# A nanobody against a RING-type E3 ubiquitin transferase

A tryptophan on one of the target's helices was the landmark of this site, set among aliphatic side chains and close to an arginine and a lysine. The target was a RING-type E3 ubiquitin transferase from Pentapetalae, possibly just one domain of it, and the binder was a nanobody (VHH).

Target sequence: MAPLLSAAEQAEQLKQDGINYFQKNRFAAAIDAYTEAITLCPNVPIYWTNRALCHRKRDDWTRVEEDCRRAIQ

Starting nanobody: EVKLVESGGGLVQPGGSLRLSCAASGSVSRILIGGWYRQTPGKQRDLVADITSDEMIDYGDSVKGRFTISRDNTKNTVYLQMNSLKPEDTAVYYCYGFVRGSRFYWGQGTQVTVSS

Backbone model:
């Protein structure tokens, strides 16, 4: 195993963690995983739109809109 | 001006299938999140399905396993394949989407009727 993952590799793993949490209906955990992915790589639109879908599950349309707007960089 | 144009509804017998589509018109902008809610008279809108640009998907419990949502990015269109339809699926189906560079849009609604 490579002990030195790049920020991009770490962010992609966090995206996978977020997807797994989402599939188990653990939306707060999924949001946390996507948030950490965004912190590492803020210019990856997919991390924002996936977090937006988590907010949609919670009927938080304000945060859905915010994340979707941030995804268009 | 961006609009979401729905098509594909109609009348079908129980056990039948329909395919709905929802296309962003008048824009080159991409749908970032899109999907369907449905509403029967006197009830709140219920999630049917939605999908992100990365194809992360969610289904409402009552349709999981029978409906399939997909997207075609070259046509800026989201599709809902509805199989094994039941009378309980009768509703007005509203597509929604967040179009890049803009805001949320709702379609006009399309009637799906499953007669028994």
């Amino acid at each position: 195993m490579a002990p030195l993952l790049s920020a991009a590799e770490q962010a992609e793993q966090l995206k996978q963690d977020g997807i797994n949490y989402f599939q188990k209906n653990r939306f707060a955990a999924a949001i946390d995983a996507y948030t950490e992915a965004i912190t590492l790589c803020p210019n990856v639109p997919i991390y924002w739109t996936n977090r937006a879908l988590c907010h949609r599950k919670r009927d938080d349309w304000t945060r859905v809109e915010e994340d979707c707007r941030r995804a268009i960089q | 001006e961006v609009k979401l144009v729905e098509s594909g509804g109609g009348l079908v017998q129980p056990g039948g299938s329909l395919r709905l589509s929802c296309a962003a018109s008048g824009s080159v902008s991409r749908i970032l999140i899109g999907g369907w809610y449905r509403q029967t008279p006197g009830k709140q809108r219920d999630l049917v399905a939605d999908i992100t640009s990365d194809e992360m998907i969610d289904y409402g419990d009552s349709v999981k396993g029978r409906f399939t949502i997909s997207r075609d990015n070259t046509k800026n269109t989201v599709y809902l394949q509805m199989n094994s339809l039941k009378p309980e699926d009768t509703a007005v189906y509203y597509c929604y989407g967040f179009v890049r560079g803009s805001r949320f849009y709702w379609g006009q609604g399309t009637q799906v009727t499953v007669s028994s």

All structures and binding changes here came from a computational model of the interface, and none was measured. Each mutant was made from, and compared with, the best design up to that point, called the parent. Numbering runs sequentially along each chain, without an antibody scheme.

## 1. p.Ile57Tyr and p.Phe104Tyr

Edited by p.Ile57Tyr and p.Phe104Tyr, the binder was predicted to bind far less strongly. In the parent, Ile57 of CDR2 only grazed target Phe22 and Leu53, while Phe104 of CDR3 lay against target Trp61, Val64 and Glu65. Both replacements added bulk and a hydroxyl, but the mutant had no reliable pose to show which was responsible. The parent was kept.

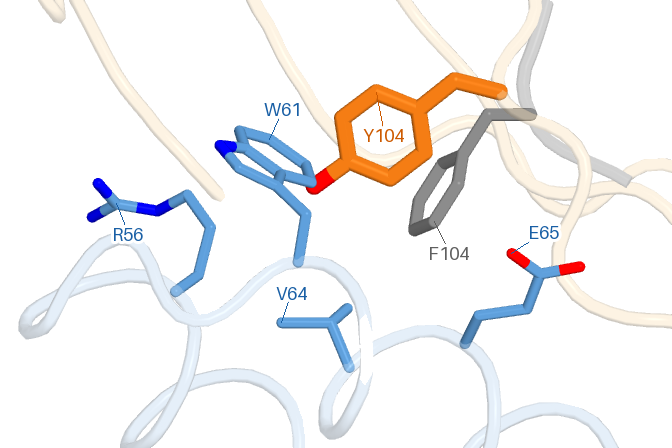
The p.Phe104Tyr replacement near target Trp61, Val64 and Glu65, with the old side chain gray, the new one orange and target residues blue. The close-ups each come from a single predicted structure, whose polar contacts are dashed; some don't hold up in repeat predictions, and the text doesn't count them.

## 2. p.Ile33Val and p.Met56Tyr

Together, p.Ile33Val and p.Met56Tyr were computed to be a strongly affinity-reducing change. Ile33 of CDR1 had rested on target Ala52 and Cys68, and Met56 of CDR2 on target Phe22, Asn50 and Leu53. Valine shortened one hydrophobic side chain, and tyrosine swapped the other for a rigid ring. Either might have spoiled the fit, and no dependable pose emerged. Neither was retained.

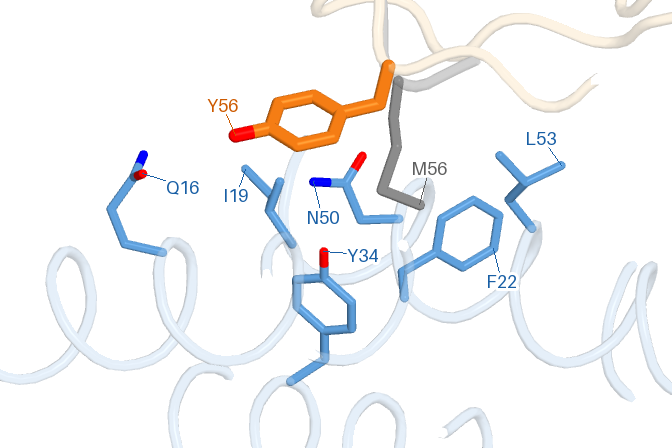
The p.Met56Tyr replacement among target Ile19, Phe22, Tyr34, Asn50 and Leu53.

## 3. p.Thr52Val and p.Ser102Gly

Once p.Thr52Val and p.Ser102Gly were in the sequence, predicted affinity was much higher. In CDR2, Thr52 had hydrogen-bonded to target Asn50 and touched Leu53. Valine, similar in shape but nonpolar, gave up that bond and packed against target Thr49 and Leu53. In CDR3, Gly102 kept serine's backbone hydrogen bond to target Arg69.

Binder Glu55 gained contact with target Ile19 and a backbone hydrogen bond to Gln23. Binder Ile33 shifted from target Ala52 and Cys68 to Leu53, and binder Asp54 lost its salt bridge to target Lys15. Better hydrophobic seating of CDR2 was a plausible cause, although the replacements were never separated. This mutant became the parent.

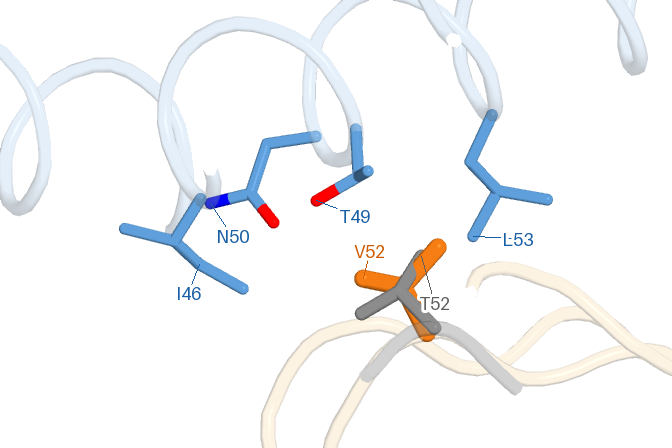
The p.Thr52Val replacement beside target Thr49, Asn50 and Leu53.

## 4. p.Met56Ile

The p.Met56Ile mutant, set against the parent, was a far weaker binder in the model. Met56 of CDR2 by now nestled among target Ile19, Phe22, Tyr34, Asn50 and Leu53, whereas the mutant could not be placed with confidence. Isoleucine is hydrophobic too, so its shorter, branched shape was the likely problem. Methionine stayed.

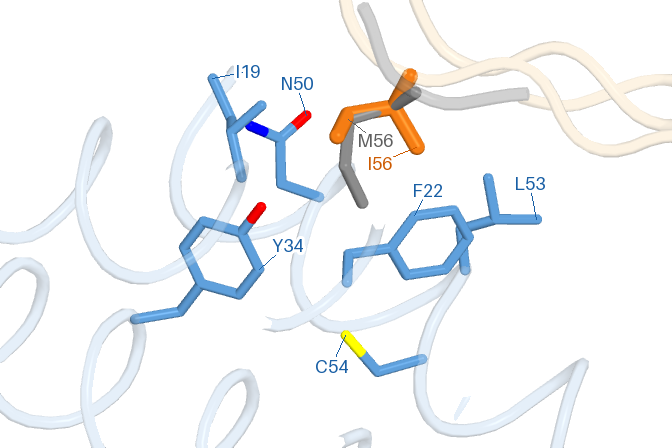
The p.Met56Ile replacement among target Ile19, Phe22, Tyr34, Asn50 and Leu53.

## 5. p.Phe104Ile

With p.Phe104Ile, predicted binding went up. The smaller CDR3 side chain kept the contact with target Trp61 but let go of Val64 and Glu65. Target Arg69 lost its contacts with binder Phe98 and Gly102. In exchange, binder Leu32 reached target Cys68, and binder Ile33 regained target Ala52 and Cys68. Removing the ring may have let CDR1 settle closer. The replacement was carried forward.

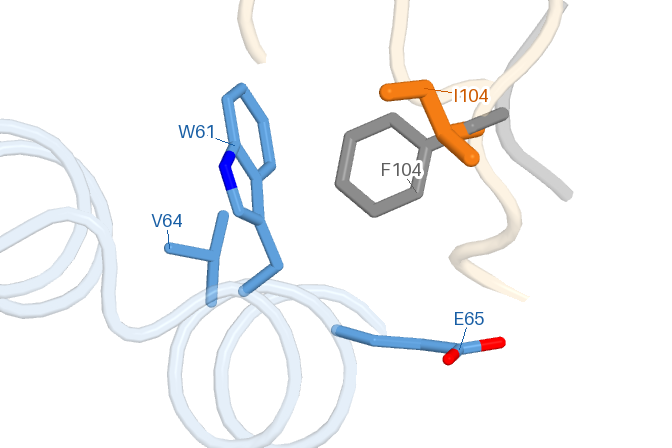
The p.Phe104Ile replacement next to target Trp61, Val64 and Glu65.

## 6. p.Met56Leu

Introduced into the parent, p.Met56Leu produced a loss in computed binding. Leucine kept most of methionine's contacts but no longer reached target Tyr34. Binder Glu55 traded its backbone bond to target Gln23 for a salt bridge to Lys15, and binder Leu32 left target Thr49. New contacts from binder Tyr37 and Asp50 did not compensate. This pocket seemed to need methionine's slender reach, and the parent stood.

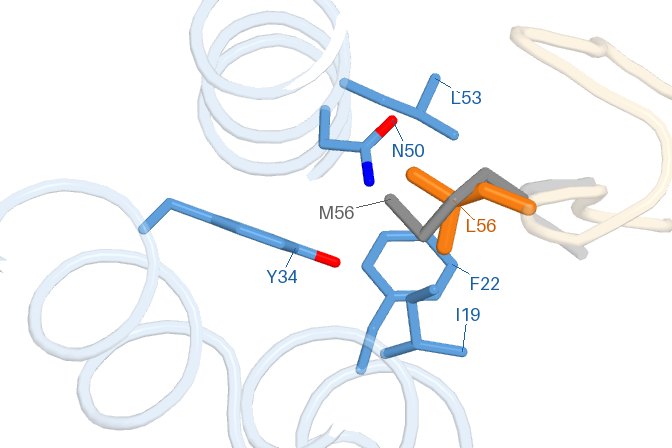
The p.Met56Leu replacement among target Ile19, Phe22, Tyr34, Asn50 and Leu53.

## 7. p.Asp58Ser and p.Arg100Gly

Carrying p.Asp58Ser and p.Arg100Gly, the binder was expected to bind more strongly. Asp58 of CDR2 had formed salt bridges with target Arg56 and Lys57, and serine hydrogen-bonded to both instead. Position 100 in CDR3 only brushed target Ile72, before and after. Serine may have been cheaper to bury than a carboxylate, or glycine may have relaxed the loop, but the pairing left this open. Both were carried forward.

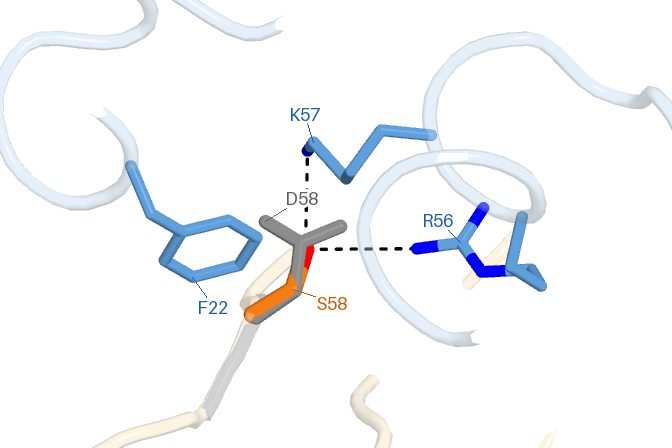
The p.Asp58Ser replacement beside target Phe22, Arg56 and Lys57.

## 8. p.Met56Gln and p.Phe98Tyr

In the modelled complex, p.Met56Gln with p.Phe98Tyr was a sharply affinity-reducing change. Glutamine offered a polar amide to the largely hydrophobic pocket that binder Met56 had filled. Tyrosine added a hydroxyl to Phe98 of CDR3, which had lain across target Trp61, Val64, Glu65 and Cys68. Either could have been costly, and no trustworthy pose was obtained. Both were dropped.

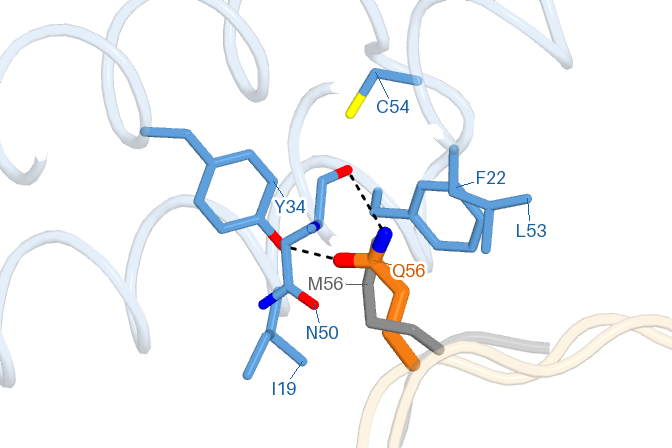
The p.Met56Gln replacement among target Ile19, Phe22, Tyr34, Asn50 and Leu53.

## 9. p.Glu55Asp and p.Gly102Glu

With p.Glu55Asp and p.Gly102Glu in place, predicted affinity was about unchanged. In CDR2, Asp55 only skimmed target Ile19 and Gln23, which glutamate had engaged. In CDR3, Glu102 made a backbone hydrogen bond to target Arg69, which glycine had hardly touched. Binder Ile33 shifted toward target Arg56 and Val64, and Arg56 exchanged binder Ser58 for Tyr37 as a hydrogen-bond partner. Gains and losses apparently balanced, and the parent remained.

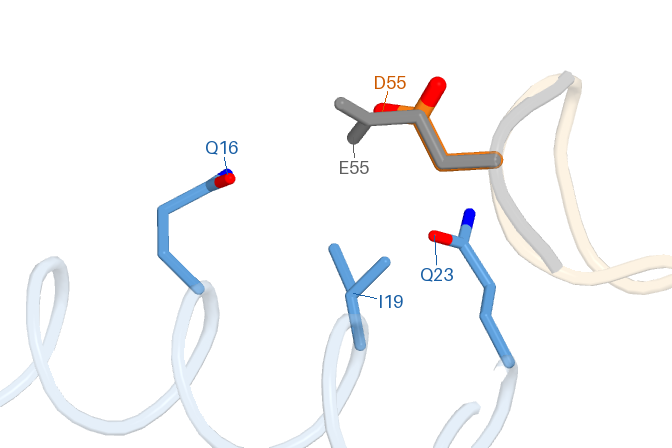
The p.Glu55Asp replacement near target Gln16, Ile19 and Gln23.

## 10. p.Val52Ile and p.Ile57Leu

Against the parent, the mutant with p.Val52Ile and p.Ile57Leu was a much weaker predicted binder. In CDR2, Ile52 met target Thr49 and Leu53 as valine had, and position 57 stayed at the fringe of target Phe22 and Leu53. Target Arg56 lost its bond to binder Ser58 but picked up binder Tyr37 and Tyr96. These contacts did not explain so large a drop. Neither replacement was kept.

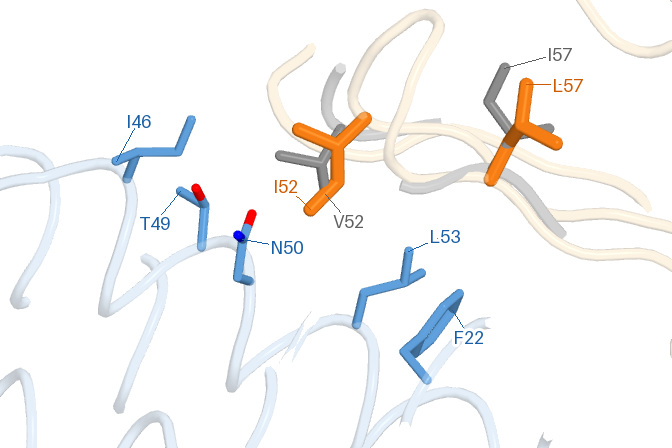
The p.Val52Ile and p.Ile57Leu replacements near target Phe22, Thr49 and Leu53.

## 11. p.Ser58Asn

On making p.Ser58Asn, computed binding went down. Asparagine still packed against and hydrogen-bonded to target Lys57, but lost serine's bond to target Arg56. The larger amide probably suited the space beside these basic residues less well than a compact hydroxyl. Serine was retained in CDR2.

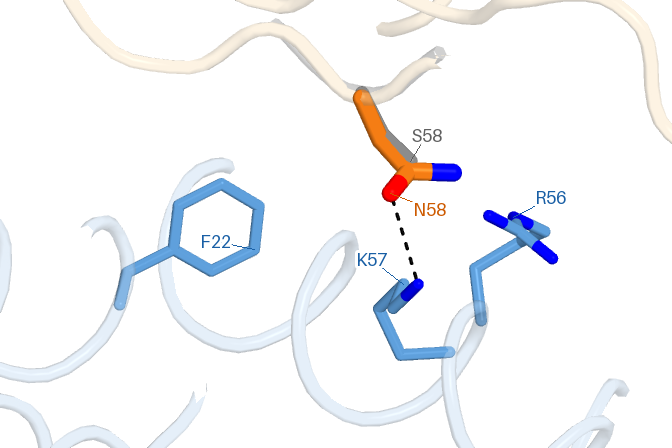
The p.Ser58Asn replacement beside target Phe22, Arg56 and Lys57.

## 12. p.Asp50Ser and p.Ser58Thr

Introduced together, p.Asp50Ser and p.Ser58Thr produced a large loss in predicted binding. Asp50 of CDR2 had formed a salt bridge with target Arg56, which serine could not do, and threonine added a methyl where binder Ser58 had met target Arg56 and Lys57. The lost charge was a reasonable suspect, but it was not isolated and the pose was uncertain. The parent was kept.

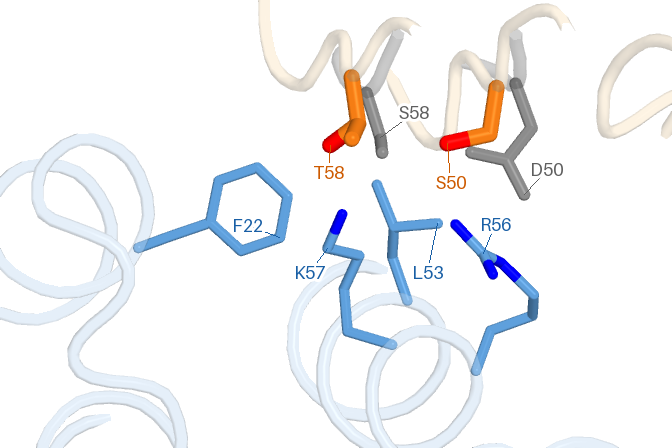
The p.Ser58Thr and p.Asp50Ser replacements near target Leu53, Arg56 and Lys57.

## 13. p.Asp54Ala

Edited by p.Asp54Ala, the binder was predicted to bind about as strongly as before. Neither side chain made a lasting target contact from this CDR2 position. The early salt bridge to target Lys15 had already gone, so the charge presumably had little left to contribute. The replacement was not adopted.

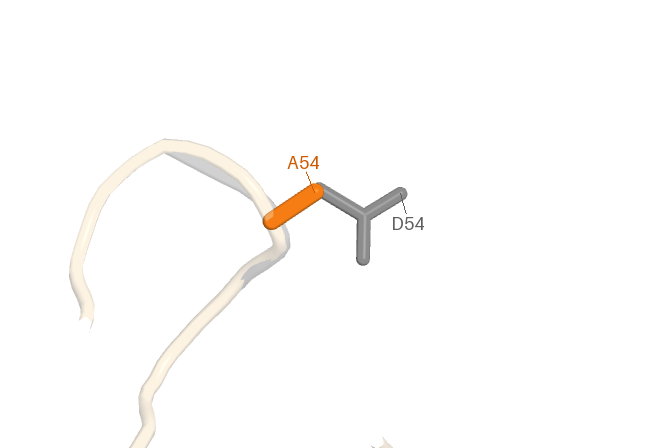
The p.Asp54Ala replacement, with no target residue near enough to draw.

## 14. p.Tyr96Arg

For the complex, p.Tyr96Arg was computed to be a severely affinity-reducing change. Arginine, at the base of CDR3, still touched target Trp61. However, binder Leu32, Ser58 and Phe98 lost contacts with target Ile72, Arg56 and Glu65, respectively. A flexible cation probably supported the tryptophan less well than an aromatic ring, and may have been repelled by target Arg56. Tyrosine stayed.

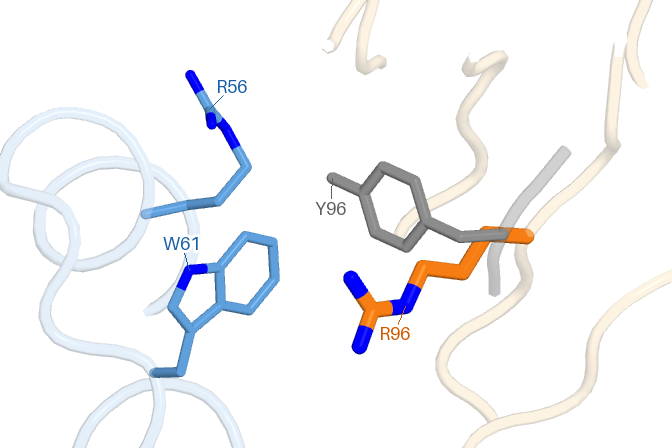
The p.Tyr96Arg replacement beside target Arg56 and Trp61.

## 15. p.Ser58Trp and p.Gly102His

Once p.Ser58Trp and p.Gly102His were present, modelled affinity was far lower. Binder Trp58 packed against target Phe22 and Lys57 and hydrogen-bonded to Asn25, giving up serine's bonds to Arg56 and Lys57. Binder His102 remained peripheral. Although binder Tyr37 and Asp50 gained polar contacts, Tyr37 and Tyr96 both came off target Trp61, and framework Leu47 left target Arg56. The indole may have levered the surfaces apart, though histidine could have contributed. Both were discarded.

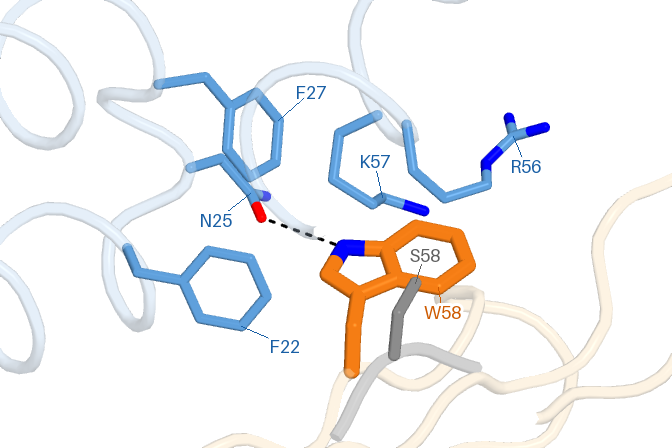
The p.Ser58Trp replacement near target Phe22, Asn25, Arg56 and Lys57.

## 16. p.Ile33Tyr

The p.Ile33Tyr mutant was a weaker binder than the parent in the prediction. This CDR1 tyrosine kept target Leu53 and Cys68, lost Ala52 and reached Arg56 and Val64. CDR3 gained contacts with target Arg69 and Ile72, but binder Leu32 lost target Thr49 and Cys68, and framework Tyr37 lost target Trp61. The ring seemed to displace its neighbors, and isoleucine was retained.

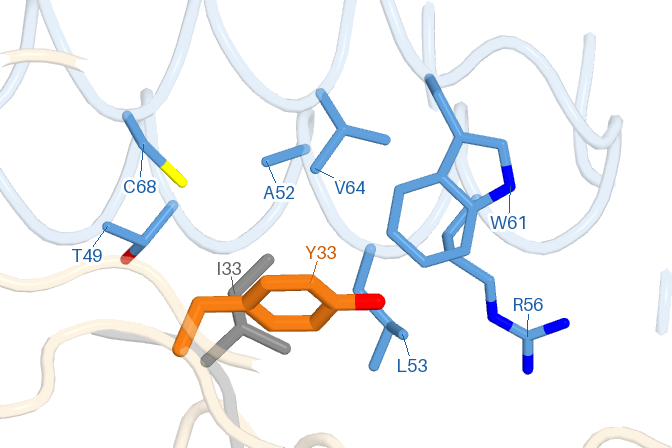
The p.Ile33Tyr replacement among target Ala52, Leu53, Arg56, Val64 and Cys68.

## 17. p.Glu55Asp

With p.Glu55Asp alone, predicted binding essentially stayed put. Aspartate preserved both the packing against target Ile19 and the hydrogen bond to target Gln23. That bond involved the backbone, which may explain why side-chain length mattered little at this CDR2 position. The parent was kept.

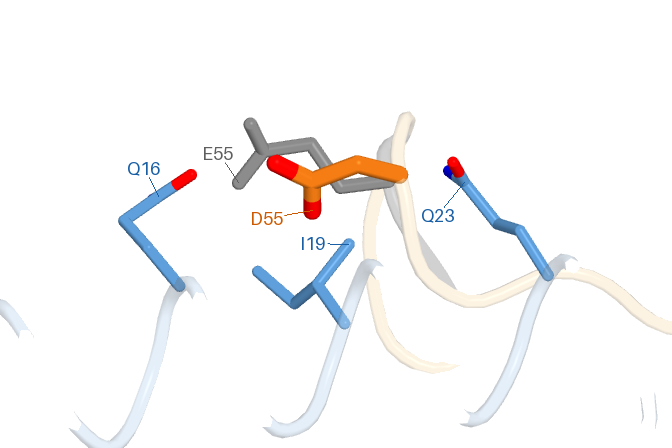
The p.Glu55Asp replacement near target Gln16, Ile19 and Gln23.

## What the target wanted from a binder

The best design was mutant 7, which carried p.Thr52Val, p.Asp58Ser, p.Arg100Gly, p.Ser102Gly and p.Phe104Ile. Its modelled interface was confident, and its predicted binding was far stronger than that of the starting nanobody.

Final nanobody: EVKLVESGGGLVQPGGSLRLSCAASGSVSRILIGGWYRQTPGKQRDLVADIVSDEMISYGDSVKGRFTISRDNTKNTVYLQMNSLKPEDTAVYYCYGFVGGGRIYWGQGTQVTVSS

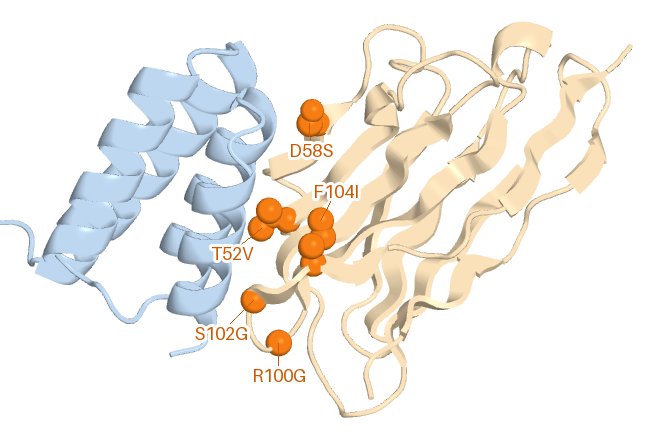
The final complex, with the target pale blue, the binder pale orange and side chains that differ from the start as orange spheres.

The predictions favored a close, mostly hydrophobic fit. Target Trp61 was best served by the binder's aromatic Tyr37, Tyr96 and Phe98, with a smaller aliphatic side chain at 104. Binder Leu32, Ile33 and Val52 covered the helical surface around target Thr49, Ala52, Leu53 and Cys68. The pocket lined by target Ile19, Phe22 and Tyr34 preferred methionine at 56, and every mutant without it fared worse.

At target Arg56 and Lys57, the favored arrangement was an acidic binder Asp50 and a small, hydrogen-bonding Ser58. Binder positions 54 and 55 tolerated the replacements tried. The predictions argued against branching at 56, a ring at 33, a positive charge at 96 and side chains larger than serine at 58.